The target is the gliding motility-associated lipoprotein GldH from Bacteroidaceae, or possibly one domain of it.

Target sequence: MRRSCKQFIQLFFLLPAALLSAAGCHAPRGYHAFQSLPTDGWKRGDTLLFTLPRQTEPQHYHARIEVRHTGDFPYRSLWLVVSRNTVDSLTFRTDTIECVLTDPNGHFDGDGINNLYQKSFPLPDLTLPAGFTPTVKIAHHLQDRYLTGITDVGIRLY

Starting binder: MSIVAVFDEARGRIKQLIIQLPVGSAFSARVRRESADDGRIRLRVEIRQDGRLRAVRLTAPAADASAYSVSREGDTIYIPGVTLEEVEE

Every structure here is computed, and every verdict on binding comes from assessing those predicted interfaces, not from measurement.

## Position 4

Let's begin with alanine in place of the binder's Val4. This mutant comes out behind the starting design, our reference, in the prediction. Valine, in the first strand, rests against the target's Trp79, His141 and Leu142, while alanine reaches only Trp79. The binder's Ile3 gains a backbone hydrogen bond with target Gln143, but that apparently cannot make up for the lost packing.

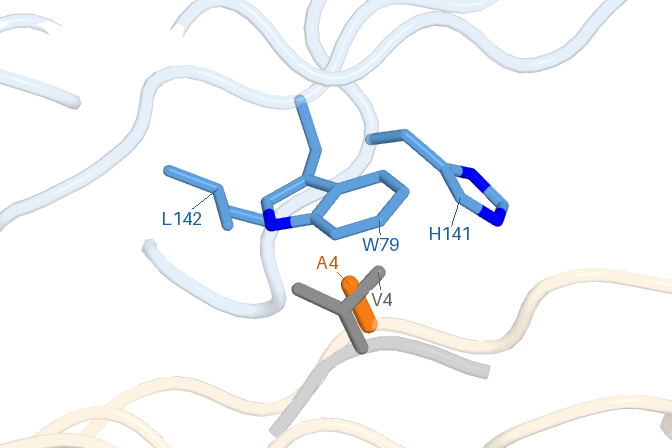
Alanine in place of Val4, with the old side chain gray, the new one orange, and target Trp79, His141 and Leu142 blue. In every panel, a dashed line is a polar contact in that particular model; the text goes by what most predictions agree on, which may be fewer bonds.

## Position 23

With aspartate in place of the binder's Val23, the prediction puts the mutant far behind. This loop valine lies against target Tyr75 and Gly106, and its backbone hydrogen-bonds to that of target Pro74. The mutant has no reliable modelled arrangement, plausibly because a charge is costly to bury in such a nonpolar spot.

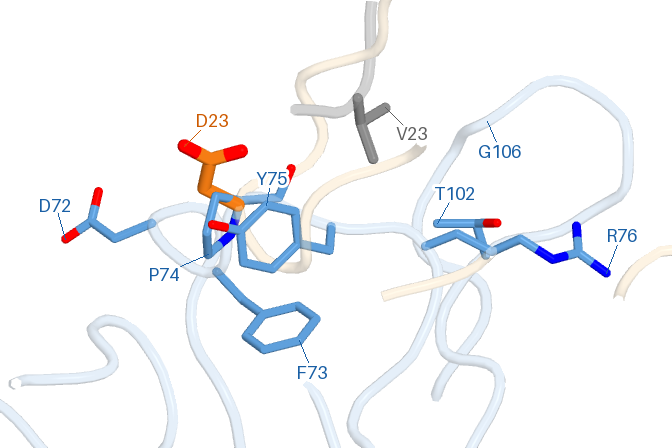
Aspartate in place of Val23, laid onto the reference pose, near target Pro74, Tyr75 and Gly106.

## Position 6

Next comes phenylalanine in place of the binder's Val6, which lands far behind in the prediction. Valine fits against target Trp79 and Thr96, whereas the mutant cannot be placed with confidence. Both residues are hydrophobic, so I suspect the ring is simply too large.

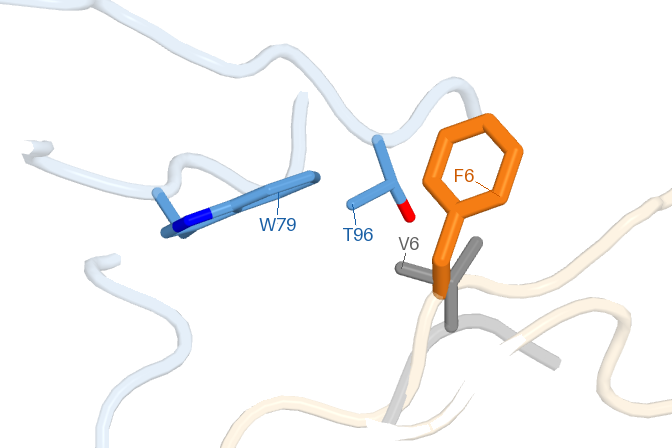
Phenylalanine in place of Val6, beside target Trp79 and Thr96.

## Positions 3 and 73

Now the binder takes proline in place of Ile3 and arginine in place of Glu73. The pair comes out far behind, with no dependable predicted complex. Ile3 has a backbone hydrogen bond to target Gln143, while Glu73 only grazes target Arg76. Proline lacks an amide hydrogen and disrupts strands, making it the likelier culprit, though this mutant cannot separate the two.

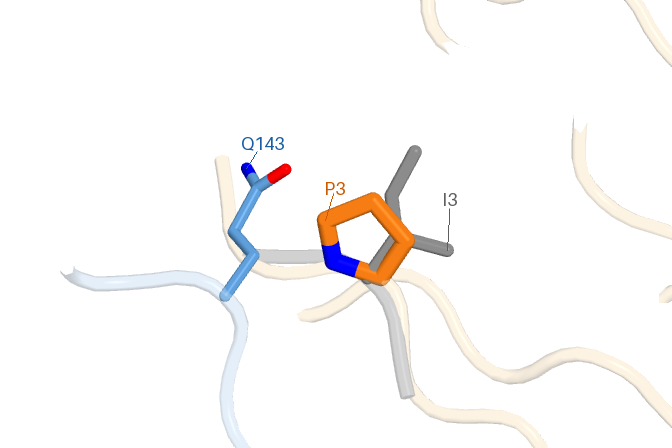
Proline in place of Ile3, beside target Gln143.

## Positions 22 and 73

Serine in place of the binder's Pro22, with phenylalanine in place of Glu73, falls behind in the prediction. Proline sits against target Tyr75; serine gives that up and just brushes target Pro74. The phenylalanine does meet target Arg76 and Pro104, but the binder's Tyr78 loses its hydrogen bond to Arg76, and its Val6 and Val23 each shed some packing. The new contacts seem not to cover those losses.

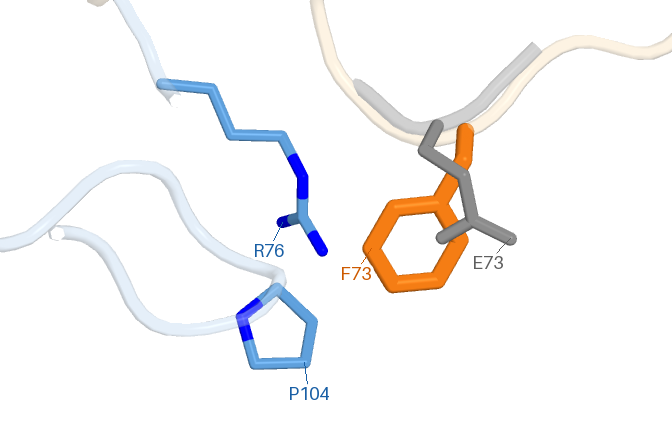
Phenylalanine in place of Glu73, with target Arg76 and Pro104.

## Positions 3, 6 and 21

Here the binder has histidine in place of Ile3, arginine in place of Val6 and tyrosine in place of Leu21. The prediction leaves it far behind, without a trustworthy pose. Ile3 normally meets target Gln143, and Leu21 skims target Pro74 and Tyr75. Arginine, like phenylalanine earlier, may overfill the space by target Trp79, but any of the three could contribute.

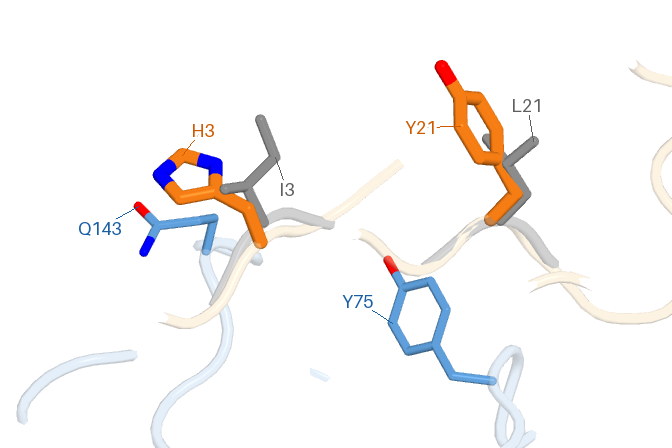
Histidine in place of Ile3 and tyrosine in place of Leu21, near target Tyr75 and Gln143.

## Positions 1 and 3

What about phenylalanine in place of both Met1 and Ile3 in the binder? That comes out behind in the prediction. Position 1 stays marginal. The ring at position 3 still contacts target Gln143, but the backbone hydrogen bond disappears, as does the bond from binder Tyr78 to target Glu98. Those losses may explain the result.

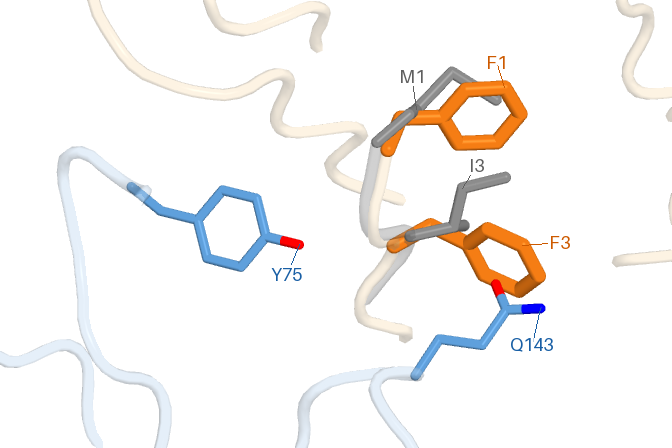
Phenylalanine in place of Met1 and Ile3, near target Tyr75 and Gln143.

## Positions 20 and 21

Tyrosine in place of both Gln20 and Leu21 sends the binder far behind in the prediction. Gln20, in the second strand, leans on target Tyr75 and hydrogen-bonds to the backbone of target Ser77. No convincing complex emerges for the mutant, perhaps because two rings crowd this area.

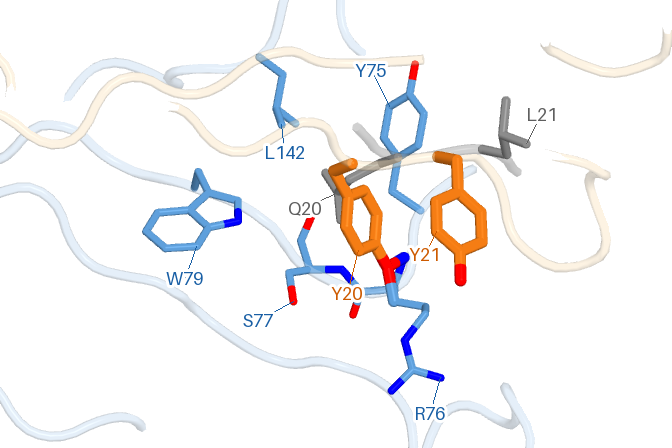
Tyrosine in place of Gln20 and Leu21, near target Tyr75, Ser77 and Trp79.

## Positions 1 and 76

We turn to arginine in place of the binder's Met1 and glutamate in place of its Thr76. This mutant finishes far behind in the prediction, and its placement is uncertain. Met1 only skims target Tyr75 and Gln143, and Thr76 only skims target Arg76, so the old contacts don't explain the drop.

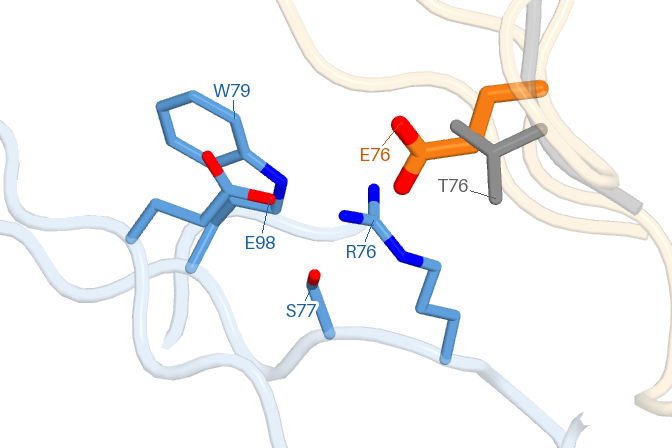
Glutamate in place of Thr76, near target Arg76, Ser77, Trp79 and Glu98.

## Position 18

Valine in place of the binder's Ile18 comes out ahead in the prediction and becomes the reference. Both side chains, in the second strand, rest against target Trp79. Valine is one carbon smaller and well suited to strands, so it may fit more comfortably, though the contacts reveal no clear cause.

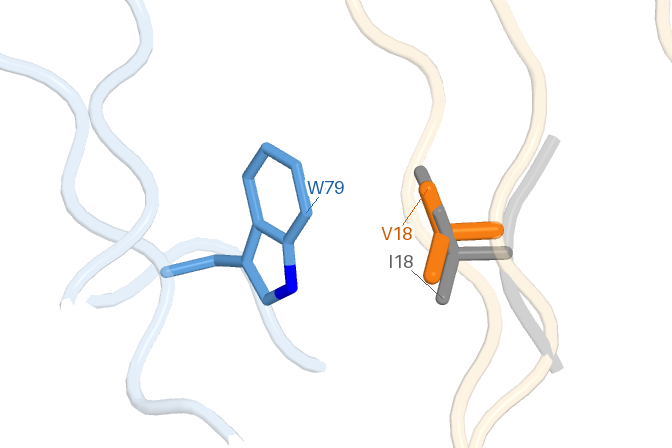
Valine in place of Ile18, beside target Trp79.

## Positions 2, 4 and 20

Now consider lysine in place of Ser2, tyrosine in place of Val4 and glycine in place of Gln20 in the binder. The mutant trails far behind in the prediction, with no credible pose. Ser2 nestles against target Tyr75 and Leu142 and hydrogen-bonds to the backbone of target Gln143. Lysine and tyrosine add bulk where small residues fit, and glycine removes the side chain that bonds to target Ser77. Each could do harm.

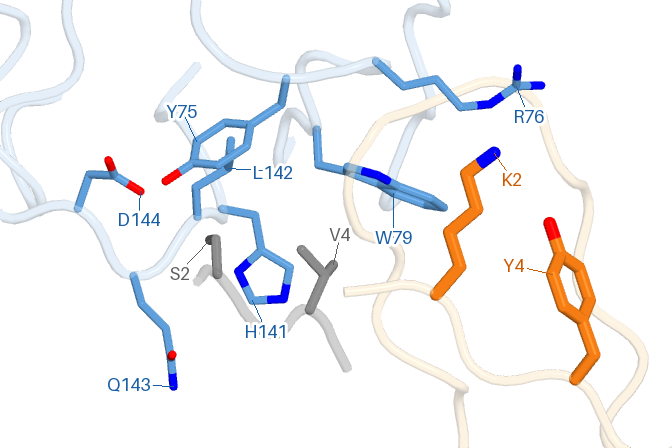
Lysine in place of Ser2 and tyrosine in place of Val4, laid onto the reference pose, near target Tyr75, Trp79, Leu142 and Gln143.

## Positions 4 and 78

This time tyrosine in place of the binder's Val4 accompanies asparagine in place of its Tyr78. Far behind is where the prediction puts them, again without a reliable complex. Tyr78 hydrogen-bonds to target Arg76 and Glu98, which the shorter asparagine may not reach. Tyrosine at position 4 could also crowd target Trp79.

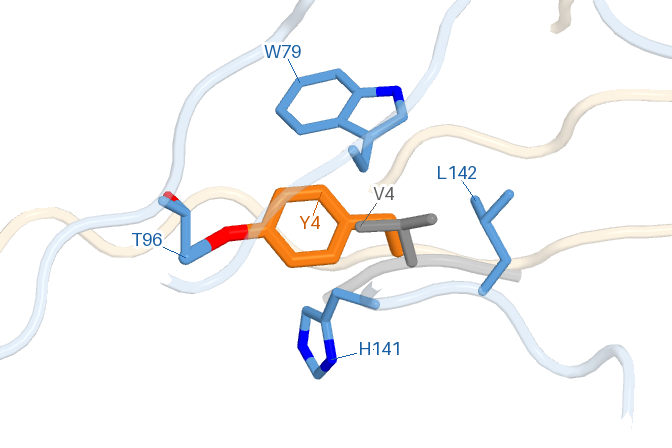
Tyrosine in place of Val4, among target Trp79, Thr96, His141 and Leu142.

## Positions 39, 73 and 76

The next binder carries aspartate in place of Gly39, arginine in place of Glu73 and serine in place of Thr76. It comes out ahead in the prediction, and all three join the reference. Position 39 makes no lasting target contact, and position 76 still only grazes target Arg76. The new arginine lies against Arg76 as glutamate did, now bringing like charges together. These contacts don't account for the gain, but arginine here looks tolerable, which strengthens our suspicion of the earlier proline.

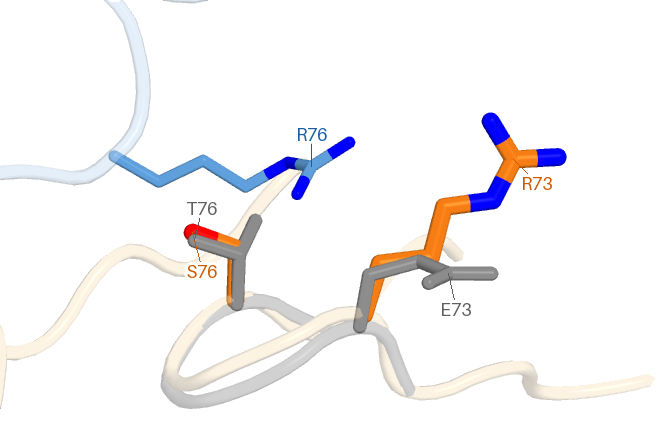
Arginine in place of Glu73 and serine in place of Thr76, near target Arg76.

## Positions 23 and 80

With isoleucine in place of the binder's Val23 and serine in place of its Pro80, the mutant moves ahead in the prediction, and we keep both. Isoleucine preserves valine's contacts and adds packing with target Pro74 and Phe108. Elsewhere, binder Ile3 loses its packing with target Gln143, and binder Glu9 its hydrogen bond to target Thr94. Position 80 has no consistent target contact, so fuller hydrophobic packing is a plausible, though unisolated, cause.

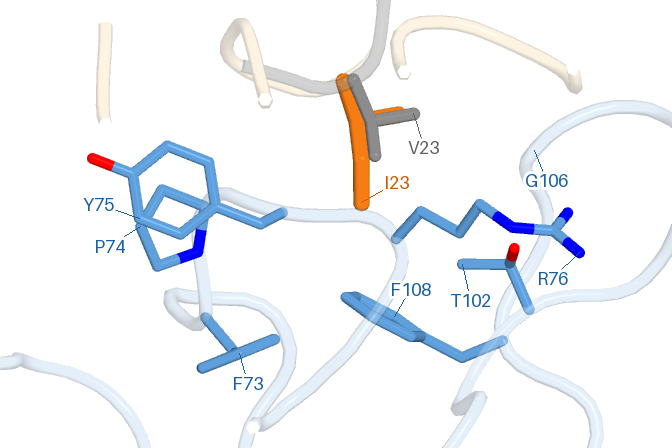
Isoleucine in place of Val23, among target Pro74, Tyr75, Gly106 and Phe108.

## Positions 3 and 78

Leucine in place of the binder's Ile3, plus phenylalanine in place of Tyr78, comes out far behind in the prediction. Leucine keeps the backbone bond to target Gln143 and adds side-chain contact. Phenylalanine, lacking the hydroxyl, loses the bonds to target Arg76 and Glu98 and merely brushes target Trp79. Binder Arg73 gains a salt bridge with Glu98, yet the missing hydroxyl probably matters more.

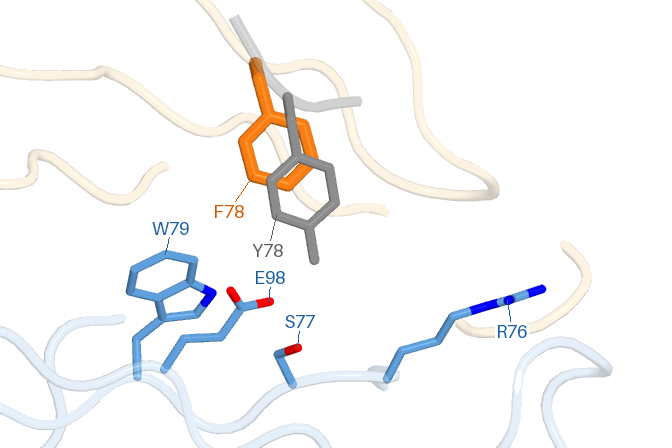
Phenylalanine in place of Tyr78, near target Arg76, Trp79 and Glu98.

## Positions 21 and 22

Put tryptophan in place of both Leu21 and Pro22, and the binder drops far behind in the prediction. Position 21 remains peripheral, while position 22 keeps target Tyr75 and adds target Pro74. The contacts don't explain this; perhaps the loop needs proline's rigidity or accommodates two large rings poorly.

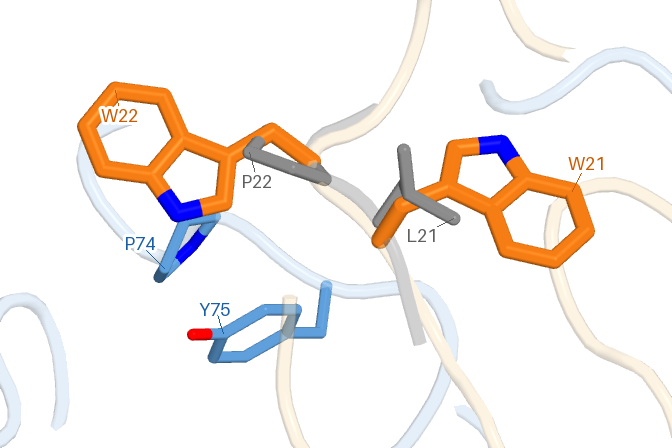
Tryptophan in place of Leu21 and Pro22, near target Pro74 and Tyr75.

## Positions 20 and 58

Glutamate in place of the binder's Gln20, with isoleucine in place of Leu58, comes out ahead in the prediction, and both enter the reference. Glutamate keeps target Tyr75, adds packing with target Trp79 and Leu142, and trades the Ser77 hydrogen bond for one to Trp79. Binder Glu9 also engages target Arg93 and Thr94. Position 58 makes no persistent target contact. The new interactions may outweigh repulsion from nearby target Glu98, though neither replacement is tested alone.

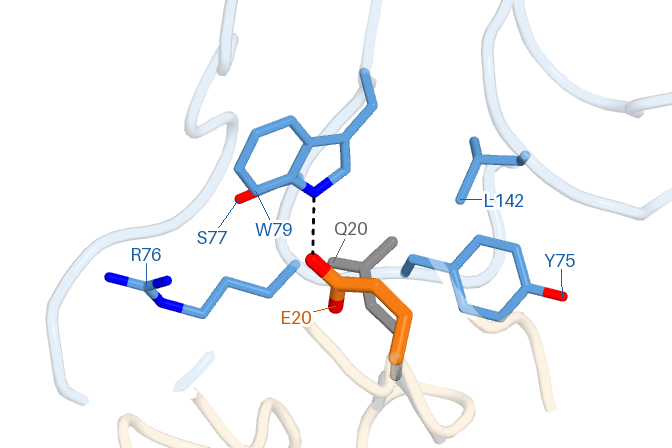
Glutamate in place of Gln20, among target Tyr75, Ser77, Trp79 and Leu142.

## What the predictions favor

That last mutant is the best overall, far ahead of the start in the prediction and with a confidently modelled interface. It carries Val18, Glu20, Ile23, Asp39, Ile58, Arg73, Ser76 and Ser80.

Final binder: MSIVAVFDEARGRIKQLVIELPIGSAFSARVRRESADDDRIRLRVEIRQDGRLRAVRITAPAADASAYSVSRRGDSIYISGVTLEEVEE

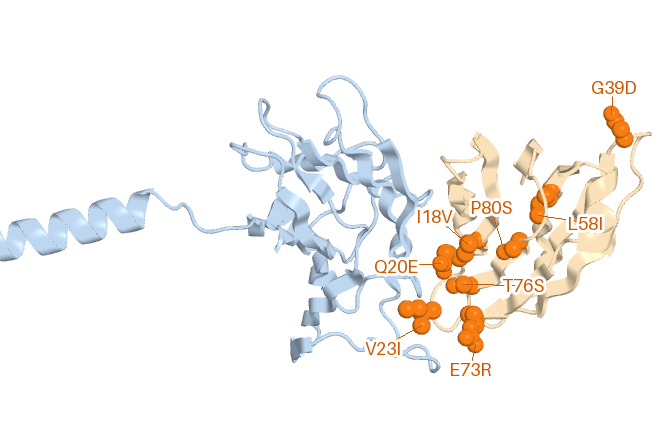
The final complex, with the target pale blue, the binder pale orange, and side chains that differ from the start as orange spheres.

So what does GldH want? The predictions favor a binder strand whose Ile3 and Ala5 make backbone hydrogen bonds to target Gln143 and His141, preceded by a small polar Ser2. They favor compact hydrophobic side chains around target Trp79, with valine at binder positions 4, 6 and 18.

Around target Pro74 and Tyr75, the favored binder loop has proline at 22 and a branched hydrophobic residue at 23. Polar contacts come from binder Glu20, bonding to target Trp79, and from binder Tyr78, whose hydroxyl links target Arg76 and Glu98.

The predictions argue against shrinking binder position 4, enlarging position 6 or putting aspartate at 23. On less direct evidence from combined replacements, they also discourage proline at 3, tyrosine at 4, large rings at 20 through 22, and losing the hydroxyl at 78.